The target is a PPOX class F420-dependent oxidoreductase from Microbacteriaceae, possibly just one domain of the protein. Its sequence is: MAETDAKIVAAGAAIILQTQKRDGSWVATPVTPTLTGERILLLTAANSGKAKRIRNFPGVKVAAGTNSGKTTGPERLATARRLEGPDAEAGLSLIRKKHPVVFGVIIRMRYKITKLEPAVFELSDIRAAA

The site combines a largely hydrophobic helix with neighboring strands, loops and a positively charged patch. The binder is a 77-residue helical miniprotein that starts as: NSEEDERRLYSLLSEIYEELMREYSSKGRSEEVDAFLTFLQDRVIDIIEDGFDVSPEEIIAELKEMTRFFKELLDSQ

Backbone model:
């Protein structure tokens, strides 16, 4: 069930998000979920490898896990999509309300050498592997 | 050496984790600390997997600056 799968994946401190490289291998990173209704929103750096991998291969793997990247629950398949325009602005507003301190840090880092820009992704179609 | 650079980054993450857990674990701030540590871990893994597009020193400085801002903002609520 999609609702049950979403709660299973979001049960830990983080979601362990696996994104696929062109060579077929996977990179796993922990991301903080923001839950709003049945939607799961993720905040990440816009100019990141994860963002590039999702643009190329929106099929991802997700599982509940720890802030250090350890998986603690069952793996699920999902689709990740970068939000754009007004949808991204609404997503950022929701994330800011839930995680104002982390959001504030990211905004202050925007003009540093690494130029950390926020991007919002949404997970959908969360389902068990076949 | 990329292995040495990776060890430096993970060593710094471990130090930040211990510092924030020591300072904030008993103050009801666990969600903000968890979210921040998650973001840092995500950032470090992503940089290591994609390769460094800036020097390791610049990444280390970024992580330290982010941690300083985090503590400043968290303490000001």
């Amino acid at each position: 069930m999609a609702e049950t799968d979403a709660k299973i994946v979001a049960a830990g401190a983080a979601i362990i998000l696996q994104t696929q490289k062109r060579d077929g291998s996977w990179v796993a990173t922990p991301v903080t979920p923001t839950l709003t209704g049945e939607r799961i929103l993720l905040l990440t750096a816009a100019n990141s490898g994860k963002a590039k991998r999702i643009r190329n291969f929106p099929g991802v793997k997700v599982a509940a896990g720890t802030n250090s990247g350890k998986t603690t629950g069952p793996e699920r398949l999902a689709t990740a999509r970068r939000l754009e325009g007004p949808d991204a602005e609404a997503g950022l507003s929701l994330i800011r309300k839930k995680h104002p301190v982390v959001f504030g840090v990211i905004i202050r880092m925007r003009y540093k050498i690494t130029k950390l820009e926020p991007a919002v992704f949404e997970l959908s179609d969360i389902r068990a592997a076949a | 050496n990329s292995e040495e650079d990776e060890r430096r980054l993970y060593s710094l993450l471990s130090e930040i984790y211990e510092e924030l857990m020591r300072e904030y674990s008993s103050k009801g701030r666990s969600e903000e600390v968890d979210a921040f540590l998650t973001f840092l871990q995500d950032r470090v893994i992503d940089i290591i997997e994609d390769g460094f597009d800036v020097s390791p020193e610049e990444i280390i400085a970024e992580l330290k600056e982010m941690t300083r801002f985090f503590k400043e903002l968290l303490d000001s609520q």

At the outset, the binder's second helix crosses target residues Thr29 to Thr32 and points acidic side chains at the target's Lys50 and Arg53. Its third helix lies along the target stretch from Val101 to Thr114. All structures and binding outcomes here come from computational prediction and have not been measured. Each variant is built on the current lead, initially the starting design, and compared with it.

The first variant is Glu49Arg/Glu72Leu, and our model suggests that it hinders recognition of the target. Binder Glu49 forms a salt bridge with target Lys21, and binder Glu72 forms one with target Arg108. Arg49 keeps only the packing against target Val27, while Leu72 finds no lasting partner. Giving up this charge pairing is a likely cause, though the two changes cannot be separated.

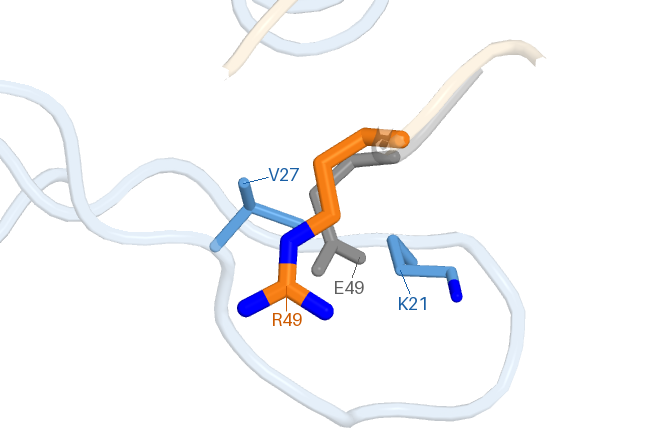
Glu49Arg beside target Lys21 and Val27, with the old side chain gray, the new one orange and target residues blue. Throughout, dashed lines are the polar contacts of just the one model drawn; the text follows the consensus of the predictions, so the two can differ.

The binder bearing Phe70Leu/Leu74Arg is predicted to stick about as well as the current lead, so the lead stays. On the third helix, Leu70 still rests on target Val101 but no longer reaches Val105, and Arg74 only grazes the Val101 that Leu74 covered. Small gains elsewhere, including a hydrogen bond from binder Asp42 to target Thr44, may compensate.

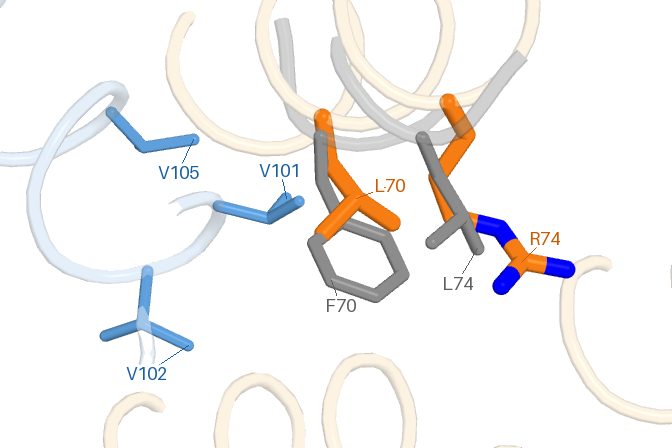
Phe70Leu/Leu74Arg with target Val101, Val102 and Val105.

For Glu32Ser, no effect on affinity is expected. Binder Glu32, early in the second helix, leans on target Val101, whereas the shorter serine just brushes Val101 and Val102. That packing appears dispensable, but removing it brings no advantage.

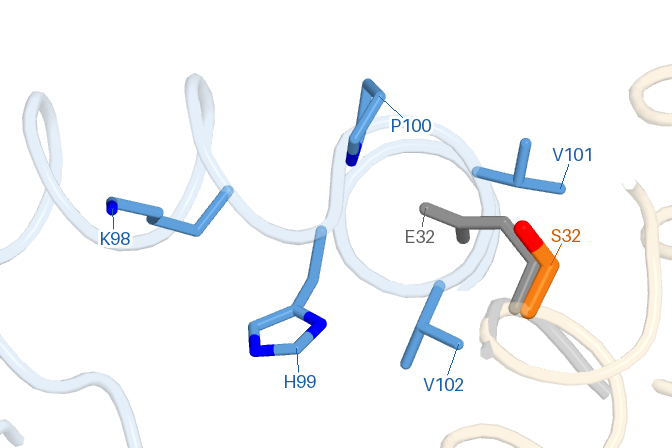
Glu32Ser beside the target stretch from Lys98 to Val102.

Our model suggests that Phe70Lys severely hinders recognition. Like the earlier leucine, lysine keeps target Val101 and loses Val105, so the lost contact alone is a poor explanation. More likely, a charge is unwelcome against these hydrophobic valines. The nearby salt bridge from binder Glu65 to target Lys112 also disappears.

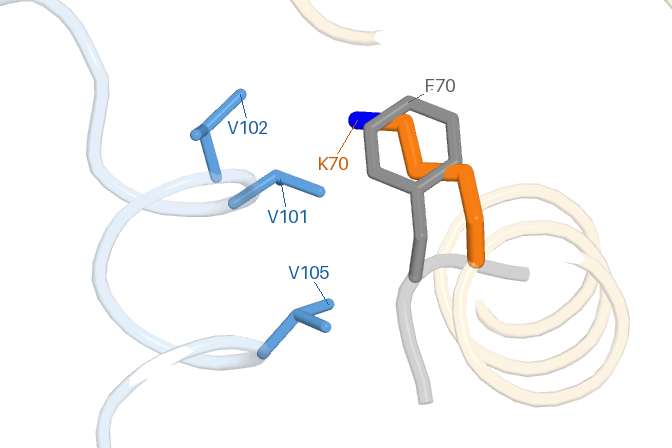
Phe70Lys with target Val101, Val102 and Val105.

With Tyr17Phe/Phe39Val, the binder is predicted to stick less well than the current lead. Phe17, on the first helix, picks up packing against target Ser68. On the second helix, however, Phe39 had reached target Ile106 and Leu116, and valine manages only a glancing touch on Val102. An underfilled hydrophobic space is plausible, although neither change is tried alone.

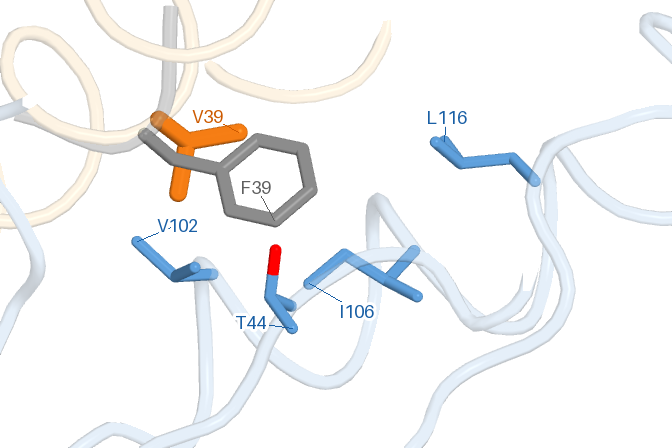
Phe39Val with target Thr44, Val102, Ile106 and Leu116.

Phe69Trp has no expected effect on affinity. Binder Phe69 lies against target Arg108, Met109 and Lys112, and the larger ring extends that coverage to Val105 and Ile113. Meanwhile, binder Glu62 and Glu65 lose their packing on target Thr114 and Met109, respectively. The extra bulk seems to redistribute contact without improving the fit.

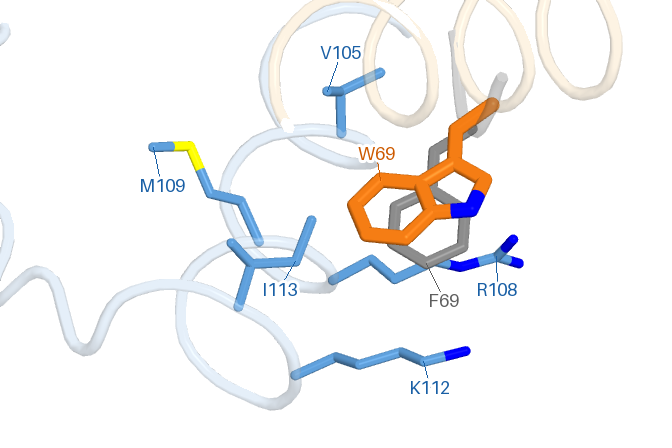
Phe69Trp with target Val105, Arg108, Met109, Lys112 and Ile113.

Our model suggests that Asp42Ile/Met66Phe hinders recognition. Binder Asp42, midway along the second helix, hydrogen-bonds to target Thr29 and pairs with Lys50. Isoleucine can do neither and settles against target Pro30, Val31 and Thr32, while binder Thr38 loses its hold on Pro30 and Val31. Phe66 keeps the methionine's contacts and adds target Leu116. The lost polar interactions are the more obvious suspect in this pair.

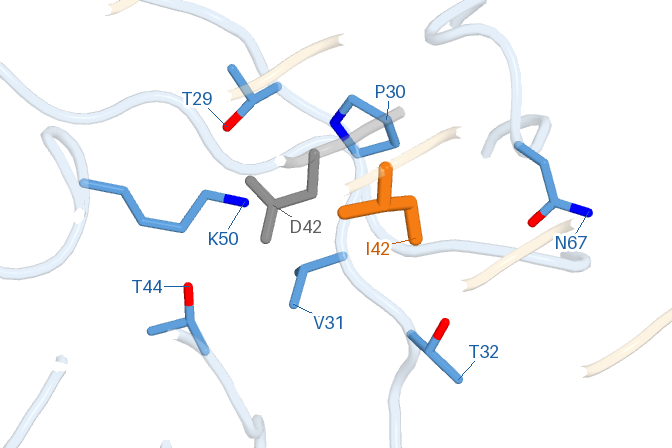
Asp42Ile with target Thr29 to Thr32, Thr44, Lys50 and Asn67.

The binder bearing Phe69Lys/Gln77Pro should, by prediction, stick as well as the current lead. Lys69 retains only target Met109, and the terminal Pro77 lets go of target Val101. Binder Val54 and Ile59 gain packing on target Ile113, perhaps offsetting those losses. Position 69 apparently does not require an aromatic ring.

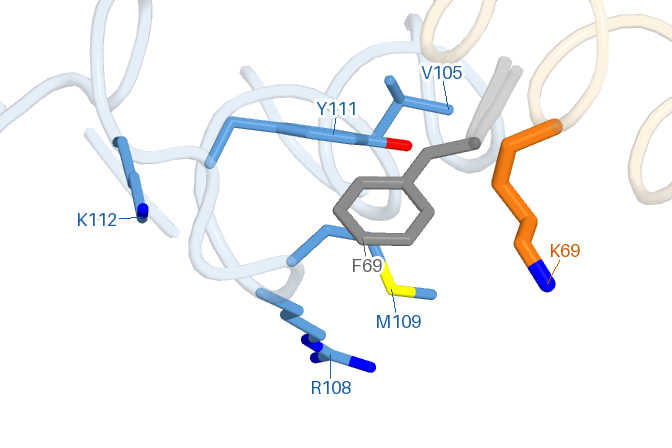
Phe69Lys with target Val105, Arg108, Met109, Tyr111 and Lys112.

The expected effect of Glu32Leu on affinity is strongly detrimental. Leucine packs against target Val101 just as glutamate does, and binder Glu62 even gains contact with target Ile113. The contacts do not explain this result, especially since serine is tolerated here.

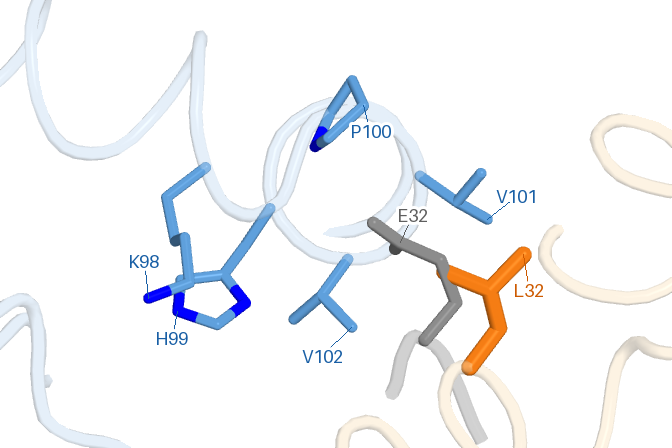
Glu32Leu beside target Lys98, His99, Pro100, Val101 and Val102.

Our model suggests that Phe36Tyr/Phe39Tyr greatly hinders recognition. Both positions are on the second helix, where Phe36 skims target Val102 and Val105 and Phe39 sits against Ile106 and Leu116. The variant cannot be placed reliably on the target, so there are no new contacts to interpret. Burying a hydroxyl without a hydrogen-bond partner is costly, which could apply to either tyrosine.

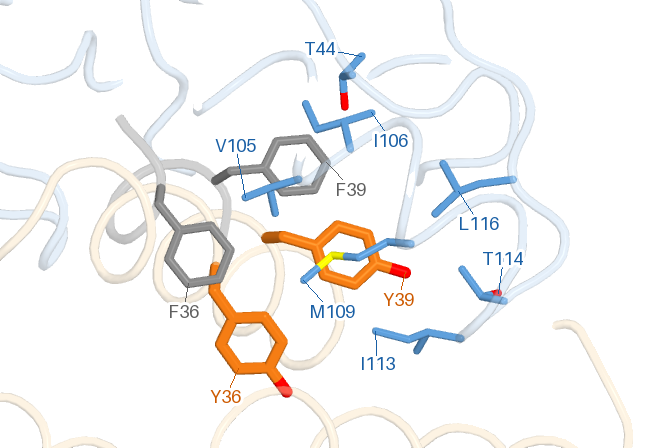
Phe39Tyr and Phe36Tyr with target residues including Val105, Ile106, Met109 and Leu116.

The binder bearing Glu62Arg/Phe69His is predicted to stick far less well than the current lead. Binder Glu62, on the third helix, hydrogen-bonds to target Thr114, but arginine makes no stable contact. His69 trades the phenylalanine's partners for target Ile113. The whole binder shifts, separating its Phe39 from target Ile106 and breaking the hydrogen bond from its Asp34 to target Asn67. Either change could be responsible.

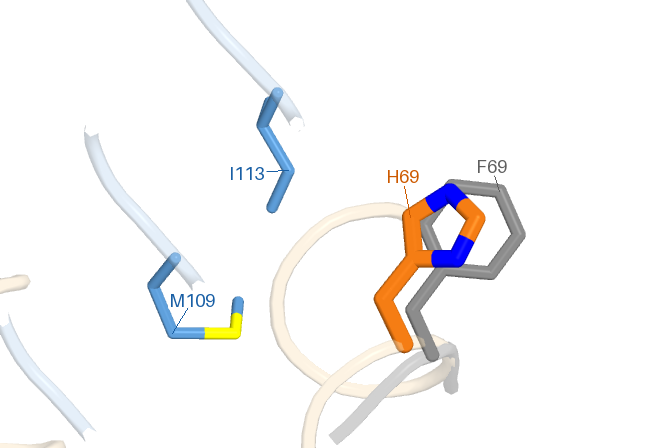
Phe69His with target Met109 and Ile113, with the old binder superimposed on the new pose.

No effect on affinity is expected from Glu31Asp. Binder Glu31 has only a faint contact with target Lys98, and aspartate has an equally faint one with His99. Keeping the same charge at the edge of the interface probably disturbs little.

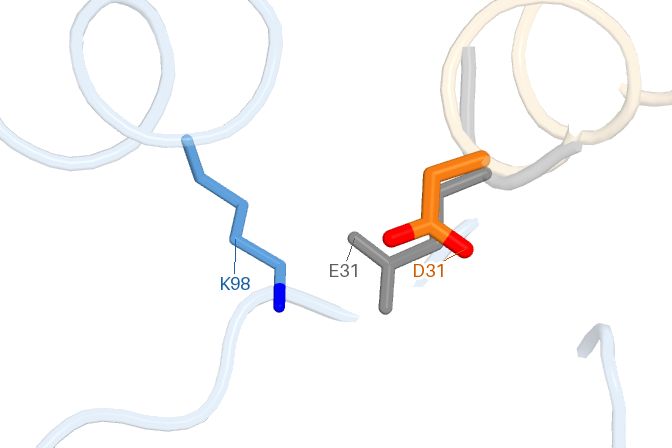
Glu31Asp beside target Lys98.

Our model suggests that Arg43Asp hinders recognition. On the second helix, Arg43 lightly touches target Ala45, Thr114 and Leu116, whereas aspartate makes no lasting contact. Binder Phe39 also loses target Leu116, and binder Glu62 loses its packing on Thr114. A short, negatively charged side chain may suit this partly hydrophobic corner poorly.

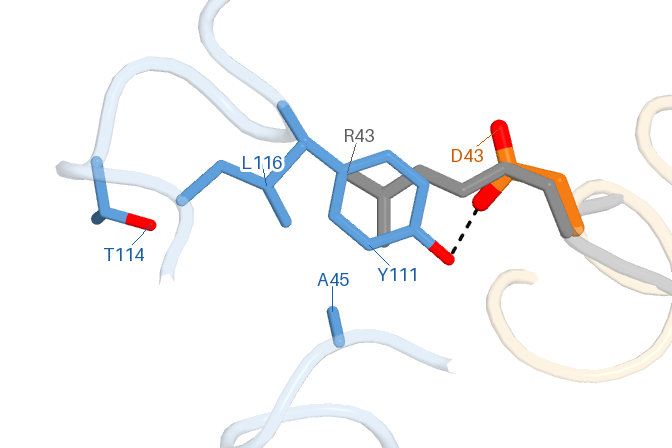
Arg43Asp with target Ala45, Tyr111, Thr114 and Leu116.

With Glu31Ser/Glu65Arg, the binder is predicted to stick as well as the current lead. Ser31 remains peripheral, near target His99. Arg65 gives up the glutamate's salt bridge with target Lys112 and scarcely reaches Met109. That bridge seems unnecessary, although a new hydrogen bond from binder Glu32 to the backbone of target Val102 may help cover its loss.

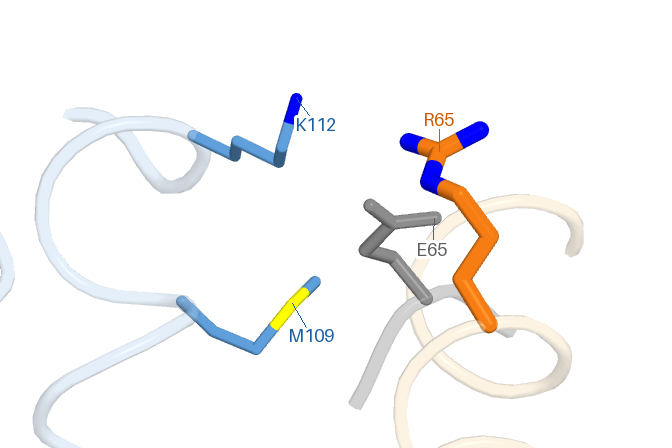
Glu65Arg with target Met109 and Lys112.

The expected effect of Phe69Val on affinity is beneficial, and this variant becomes the current lead. Valine keeps target Arg108, releases Met109 and Lys112, and gains Val105. Tryptophan also reaches Val105 without any benefit, so that contact alone is unlikely to be the reason. A compact hydrophobic side chain may simply let the two helices sit together more comfortably.

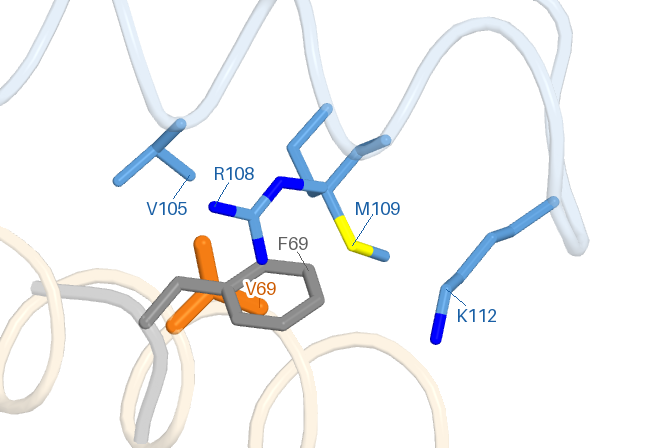
Phe69Val with target Val105, Arg108, Met109 and Lys112.

Our model suggests that Ala35Ile/Arg43Asn, added to this lead, does not affect recognition, and it is not kept. On the second helix, Ile35 packs against target Thr32 and Val102, which alanine only skims. Asn43, however, largely withdraws from target Leu116, on which Arg43 rests in the current lead. A gain and a loss may be cancelling.

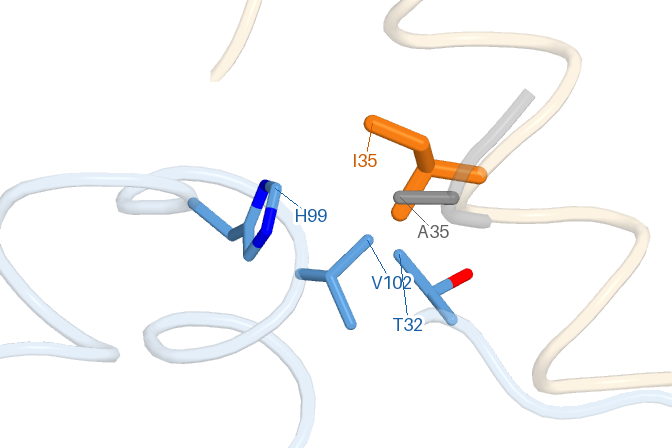
Ala35Ile with target Thr32, His99 and Val102.

The binder bearing Arg43Phe/Glu62Leu is predicted to stick better than the current lead and takes its place. Phe43 keeps target Leu116 and adds Arg110 and Thr114, while Leu62 moves from Thr114 to Met109 and Ile113. The binder shifts, bringing its Phe36 onto target Val102 and Ile106 but losing polar contacts, including the salt bridge from its Asp46 to target Arg53. Broader hydrophobic packing plausibly outweighs those losses, with the credit belonging to the pair.

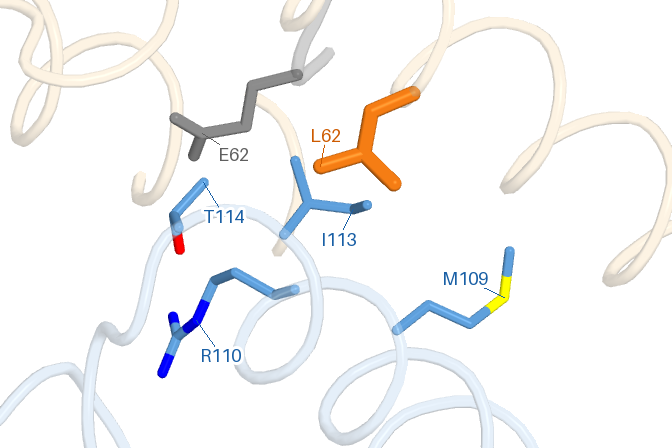
Glu62Leu with target Met109, Arg110, Ile113 and Thr114.

For Ala35Glu/Glu65Asp, the expected effect on affinity is detrimental, so it is not carried forward. Glu35 adds a hydrogen bond to target His99, which alanine already touches, and Asp65 swaps packing on target Met109 for a salt bridge with Lys112. Elsewhere, binder Thr38 loses target Ala14 and binder Phe43 loses Thr114. The new polar contacts may not repay the lost packing.

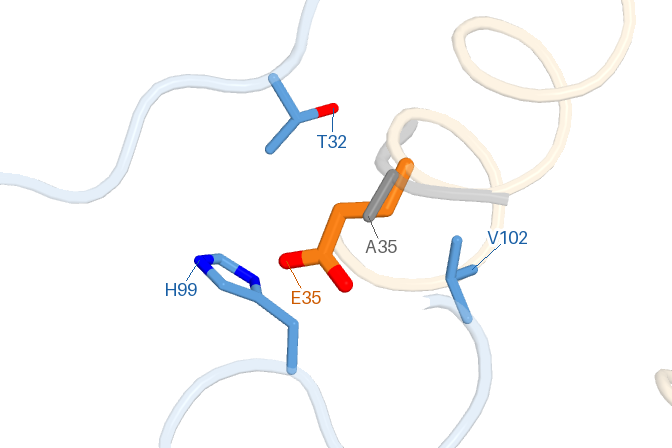
Ala35Glu with target Thr32, His99 and Val102.

The best design overall carries Arg43Phe/Glu62Leu/Phe69Val. It is predicted to bind better than the starting design, with a confidently modelled interface. Its sequence is: NSEEDERRLYSLLSEIYEELMREYSSKGRSEEVDAFLTFLQDFVIDIIEDGFDVSPEEIIALLKEMTRVFKELLDSQ

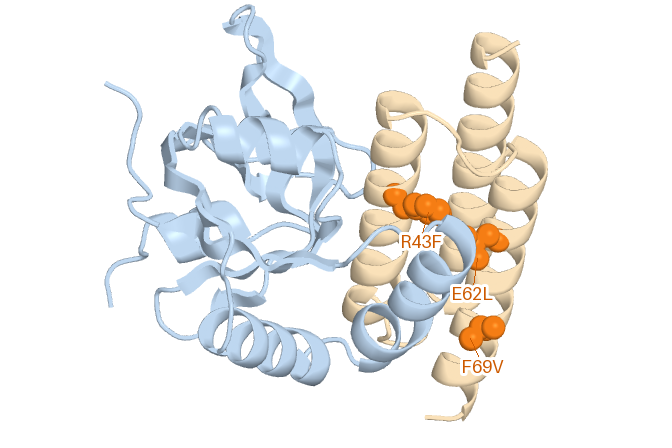
The final complex, with the target pale blue, the binder pale orange and the side chains that differ from the start as orange spheres.

For this target, the predictions favor a well-fitted hydrophobic surface against the helix running from Val101 to Thr114. On the binder's second helix, that means Phe36 and Phe39 against target Val102 and Ile106, with Phe43 reaching Arg110, Thr114 and Leu116. On the third, it means Leu62 against target Met109 and Ile113, Met66 and a compact Val69 against Ile106 and Met109, and nonpolar residues at positions 70 and 73 over Val101.

The rest of the site appears to want polar and acidic partners. In the final model, binder Asp34 hydrogen-bonds to target Asn67, and binder Thr38 nestles against target Pro30 to Thr32. Binder Asp42 and Asp46 pair with target Lys50, and binder Glu49 with target Arg53. Binder positions 31 and 65 look more forgiving.

The predictions argue against lysine at binder position 70, aspartate at 43 and, for unclear reasons, leucine at 32. With less certainty, because these changes come in pairs, they also disfavor shrinking Phe39, adding hydroxyls at 36 and 39, combining Arg62 with His69, and removing the acids at 42 or at 49 and 72. Extra bulk or an extra salt bridge does not by itself ensure better predicted binding.